# Recognizing a basic surface on a TraR/DksA family regulator

Lysine and arginine are awkward groups to bind: they are long, flexible and well hydrated, so a partner must repay the cost of immobilizing them and displacing their water. A nanobody meets this problem on a TraR/DksA family transcriptional regulator from Streptomyces, at a site where several such residues project from helix and loop.

Target sequence: MALNTARVGSPEERTGVHQARRRLELEREVRLAQLDALNEAEPTADGVLVSQKNTVRRALIGIDKALARLNDGVYGTCRNCAQPFHAAQLEVRPLTRYCVTCQQRTG

Starting nanobody sequence: QVQLVESGGGLVQPRGSLRLSCAASGFTFTIDSMSWYRQAPGKEREMVSTINIYTGITNYSDSVKGRFTISRDNAKNTVYLHMNSLKPEDTAVYYCNADTETSEPWGQGTQVTVSS

Structure prediction before any mutation:
Amino acid sequence: MALNTARVGSPEERTGVHQARRRLELEREVRLAQLDALNEAEPTADGVLVSQKNTVRRALIGIDKALARLNDGVYGTCRNCAQPFHAAQLEVRPLTRYCVTCQQRTG
Amino acid sequence: QVQLVESGGGLVQPRGSLRLSCAASGFTFTIDSMSWYRQAPGKEREMVSTINIYTGITNYSDSVKGRFTISRDNAKNTVYLHMNSLKPEDTAVYYCNADTETSEPWGQGTQVTVSS
């Protein structure tokens, strides 16, 4: 059973979409607060602050892509082969866009 | 930012052919892959085909394998979907999608209608 974009459906589907969206929105708020704090910090000569900001920006990009995929009804399926992910995969890696097989084929 | 514009949709008879185009503009060097999706009324949007811009590796959904071919013209920043042996079940709005460094932008879609 695949998640779809916030449409009313069975209680399990509606609950699953709401849970994923809520989880991603909460994580987004955490990352935004982190970035705000880093933007007010003083830079250091070793570039650690720049590296920290970039890590947070990349996380925000991933979260925003996942939220967009929820809105578009394509969350939970592989961008390369279209197969749905097992629910356990999404619980561990909610930002996943490619299945393990398709990720490994790039290497 | 990357913008995508689809074209080439229309009405076609069963077993006919059609070629869709998706032209990319803006920061096109940030694009890793381009894909075609489709959405029929009352159905979820589904992936049809994808192409990695650098390696050229393609993939297709099972419903279109052997009938559709995705390709890219590097000089024009354009991908094509050549659709053969069209069926009424292929009727949908077809959307172009790009996976970029910062976002997954969509085009506005182009309607393909296969008469029954």

All structures and effects described here come from computation, not experiment. Numbering is sequential along each chain and follows no antibody scheme. Each trial makes one mutation in the binder and compares the variant with its parent, the best design so far.

## CDR3, CDR1 and the basic side chains

Trial 1 makes S103D in CDR3, where the serine only grazes target K65. The mutation is predicted to be favorable for binding and is carried forward. The aspartate stays just as marginal to that lysine, so the contacts do not explain the gain.

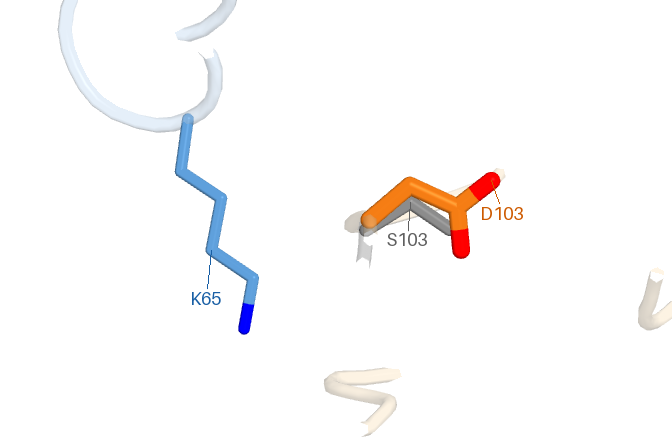
S103D beside target K65, with the old side chain in gray, the new one in orange and the target residue in blue. Each close-up shows one of several predicted models, with close polar atoms joined by dashes; only those that persist from model to model count as bonds in the text.

Trial 2, S35Y, replaces a CDR1 serine in faint contact with target R79. With tyrosine in place, the binder is expected to hold the target far more loosely, and serine stays. No reliable binding pose emerges, possibly because the ring has too little room.

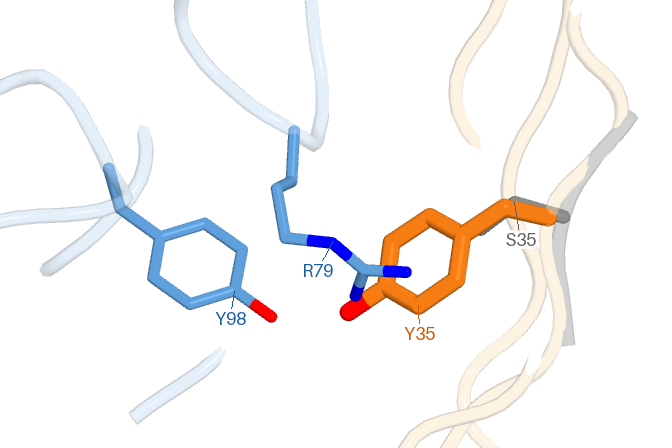
S35Y laid onto the earlier pose, with target R79 and Y98.

Trial 3, A98T, alters a CDR3 alanine that also brushes target R79. The computed verdict is a large impairment, and alanine is kept. The complex cannot be modelled with confidence; a branched side chain may distort the base of the loop.

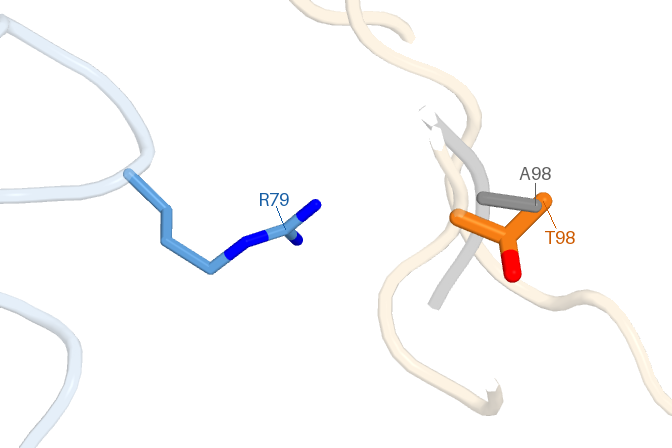
A98T beside target R79.

Trial 4 makes E104Y in CDR3. The glutamate lies against target K65 and forms salt bridges with target R69 and R97. The mutation is predicted to be strongly unfavorable and is dropped. The variant finds no dependable pose, plausibly because a neutral ring cannot replace those ion pairs.

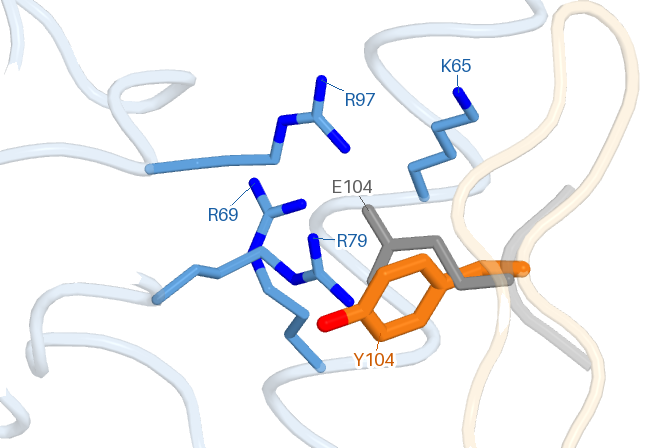
E104Y laid onto the earlier pose, with target K65, R69, R79 and R97.

Trial 5, E104A, trims the same bridging side chain to a methyl group. Modelled binding becomes far looser, and glutamate stays. The pose is again uncertain. Since small and large replacements fare alike, the missing carboxylate is a likelier cause than crowding.

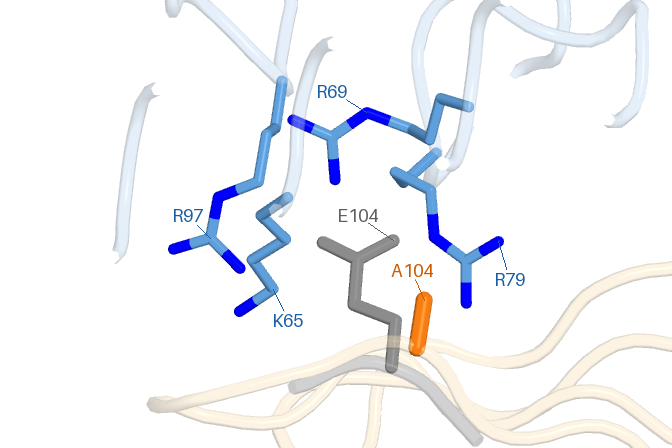
E104A with target K65, R69, R79 and R97.

Trial 6, S33W, replaces a CDR1 serine that hydrogen-bonds to target R79. The prediction is a severe impairment, so the mutation is discarded. No convincing complex forms in the model. The indole may both disrupt the hydrogen bond and crowd the arginine.

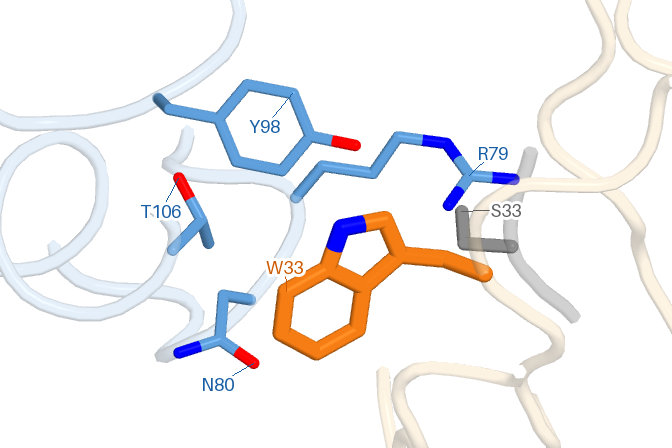
S33W with target R79, N80, Y98 and T106.

Trial 7, S33Y, exchanges that hydrogen-bonding serine for another hydroxyl-bearing residue. It is computed to be highly unfavorable, and serine remains. The binder's placement is unresolved, which suggests that a hydroxyl at the end of a ring cannot stand in for one near the backbone.

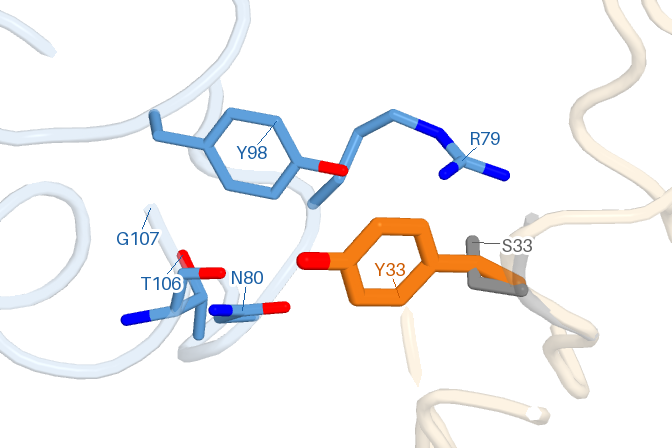
S33Y laid onto the earlier pose, with target R79, N80, Y98, T106 and G107.

Trial 8, T102S, removes a methyl group from a CDR3 threonine that skims target I61 and K65. The variant is predicted to bind more loosely and is set aside. Serine keeps the same light contacts, and binder N59 gains a hydrogen bond to the backbone of target N80. Neither observation accounts for the loss.

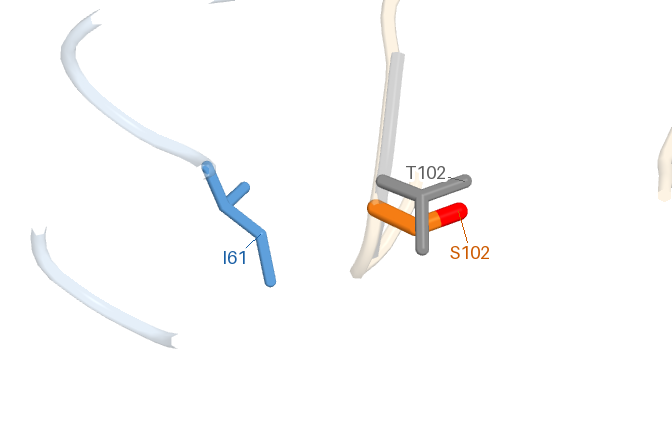
T102S near target I61.

Trial 9, S35P, returns to the CDR1 serine at the edge of target R79. The modelled result is a probable wash, and the best design so far keeps serine. Proline rests against the arginine, which gains backbone hydrogen bonds with binder S33, N97 and A98, while binder M47 and N59 lose their packing against target N80. These changes may cancel.

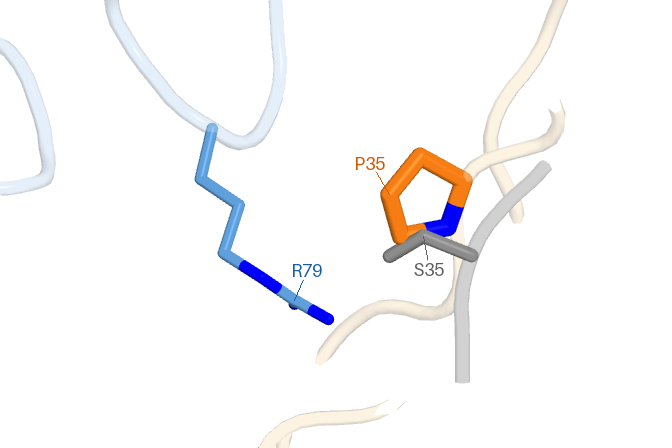
S35P beside target R79.

Trial 10, N97W, replaces a CDR3 asparagine that hydrogen-bonds to target R79. The mutation is predicted to be very unfavorable and is not kept. No trustworthy pose results; the likely costs are a lost polar partner and added bulk beside the arginine.

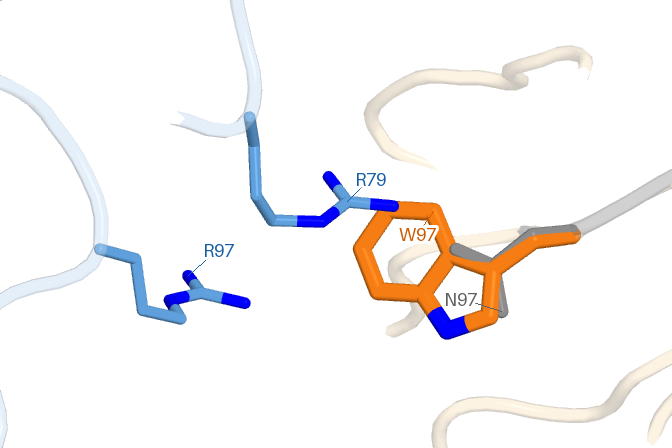
N97W laid onto the earlier pose, with target R79 and R97.

Trial 11 makes D99T in CDR3. The aspartate forms salt bridges with target K65, R79 and R97 and also lies against that R79. With threonine, the binder is expected to bind far more weakly, so aspartate stays. The docking becomes uncertain, probably because a hydroxyl cannot balance the clustered positive charges.

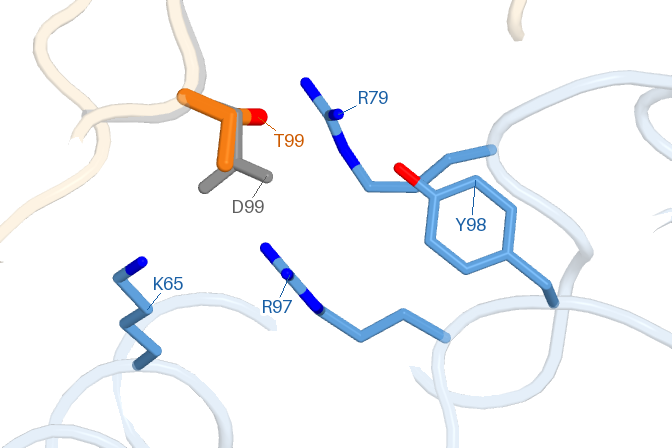
D99T laid onto the earlier pose, with target K65, R79, R97 and Y98.

Trial 12, E104D, shortens the side chain that bridges target R69 and R97 by one methylene. The computed effect is a large impairment, and glutamate is retained. The charge survives, yet no reliable pose does. This position apparently needs reach as well as a carboxylate.

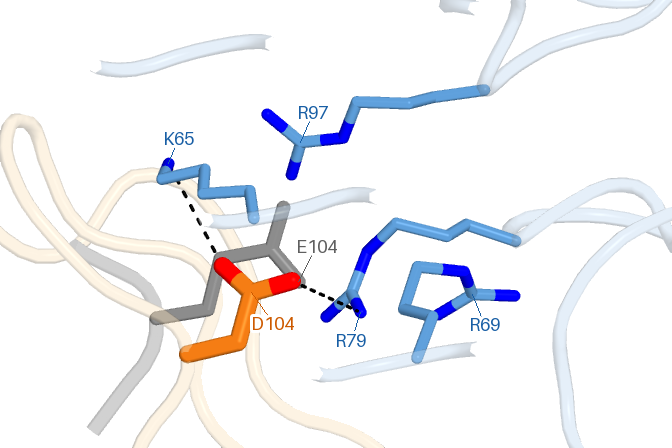
E104D with target K65, R69, R79 and R97.

Trial 13, S35N, puts an amide where the CDR1 serine grazes target R79. It is predicted to be strongly unfavorable and is dropped. The binding geometry is left undefined. With proline tolerated but neither asparagine nor tyrosine, the space seems to admit only compact residues.

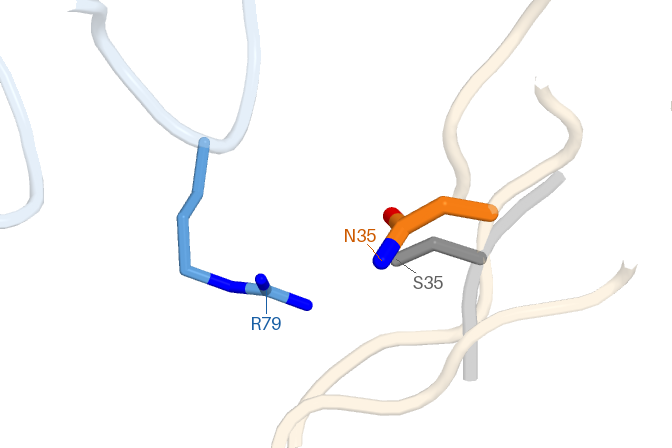
S35N beside target R79.

Trial 14, E101Y, changes a CDR3 glutamate in marginal contact with target I61 and K65. Modelled binding is much looser, and glutamate stays. There is no credible pose, and the sparse original contacts do not explain why. Loop shape or longer-range electrostatics may contribute.

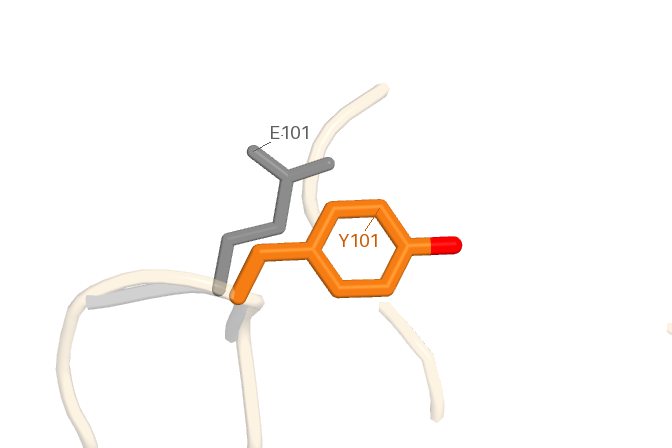
E101Y laid onto the earlier pose, with no target residue close enough to be drawn.

## CDR2 and the flanks of CDR3

Trial 15 makes N52H in CDR2, where the asparagine has no persistent contact with the target. The prediction is a probable improvement, and the mutation joins S103D in the best design so far. Histidine hydrogen-bonds to target N80 and lies against target Y98. Binder T50 trades packing against target N80 for a hydrogen bond to the backbone of target R79, and binder E104 settles against target R69. The imidazole likely helps by offering both a polar edge and a flat face.

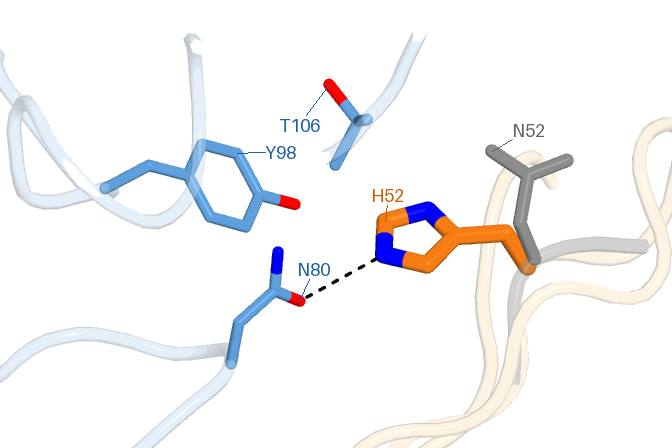
N52H with target N80, Y98 and T106.

Trial 16, N97Y, revisits the CDR3 asparagine that hydrogen-bonds to target R79. The mutation is computed to be highly unfavorable and is discarded. As with tryptophan, the model cannot place the binder reliably, suggesting that even a ring able to hydrogen-bond is too bulky here.

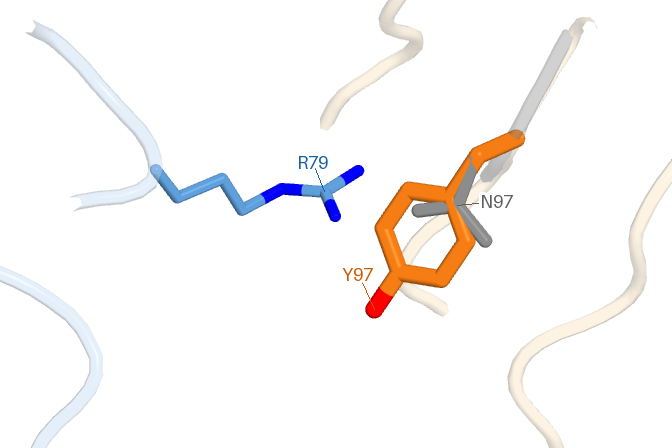
N97Y laid onto the earlier pose, with target R79.

Trial 17, D103R, reverses the charge of the CDR3 aspartate that brushes target K65. Once arginine is in place, the binder is predicted to bind more tightly, and the mutation is carried forward. Contact with the lysine remains minimal and leaves the gain unexplained. Because an acid and then a base each improve this position, simple charge pairing is an unlikely cause.

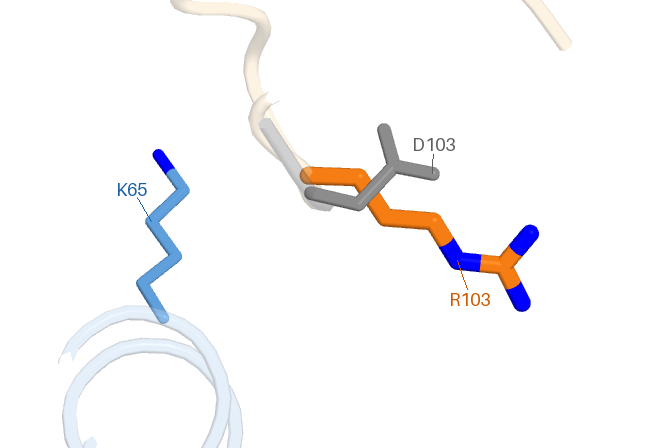
D103R beside target K65.

Trial 18, H52Q, replaces the CDR2 histidine, which now hydrogen-bonds to target N80 and rests against target Y98 and T106. The modelled result is a probable impairment, so histidine stays. Glutamine only skims target N80 and Y98, although binder E104 gains a salt bridge with target R79. Neither amide tried here appears to reproduce the fit of the ring.

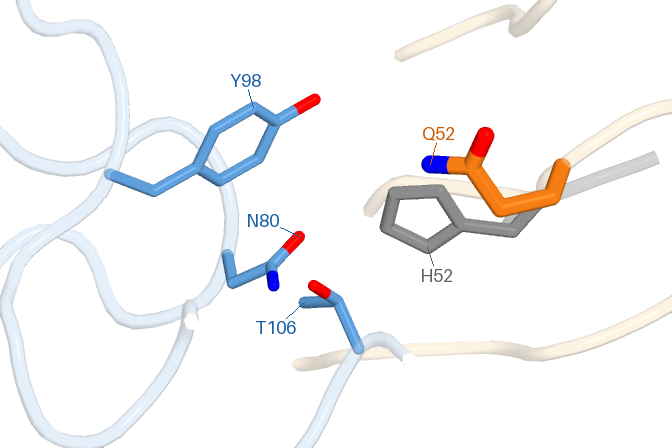
H52Q with target N80, Y98 and T106.

## The interface as a whole

The best design overall comes from trial 17 and carries N52H+S103R relative to the start. It is predicted to bind far better than the starting nanobody, with moderate confidence in the modelled interface.

Final sequence: QVQLVESGGGLVQPRGSLRLSCAASGFTFTIDSMSWYRQAPGKEREMVSTIHIYTGITNYSDSVKGRFTISRDNAKNTVYLHMNSLKPEDTAVYYCNADTETREPWGQGTQVTVSS

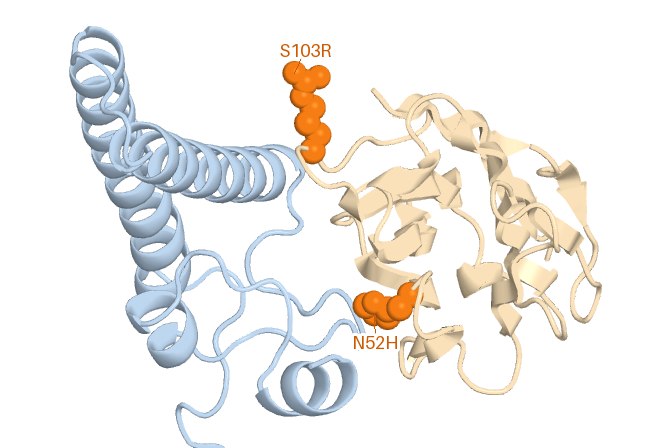
The whole final complex, with the target in pale blue, the binder in pale orange and the side chains of N52H+S103R as orange spheres.

The predictions favor a binder that meets the basic patch with well-placed carboxylates: binder D99 for target K65 and R97, and the full length of binder E104 for target R69 and R97. Around target R79 they favor small polar side chains, with binder S33, S35 and N97 all hydrogen-bonding to it in the final model. At binder position 52 they prefer histidine, which engages target N80, Y98 and T106.

Framework residues, untested by mutation, complete the modelled interface. Binder Y37 and R45 cover target V74, binder M47 lies along target R79 to A82, and binder W106 meets target D72. At the margin, the predictions favor binder E101, T102 and R103, for reasons the contacts do not reveal.

They argue against aromatic rings at binder positions 33, 35 and 97, against even the modest enlargements S35N and A98T, and against neutralizing either bridging acid or shortening binder E104.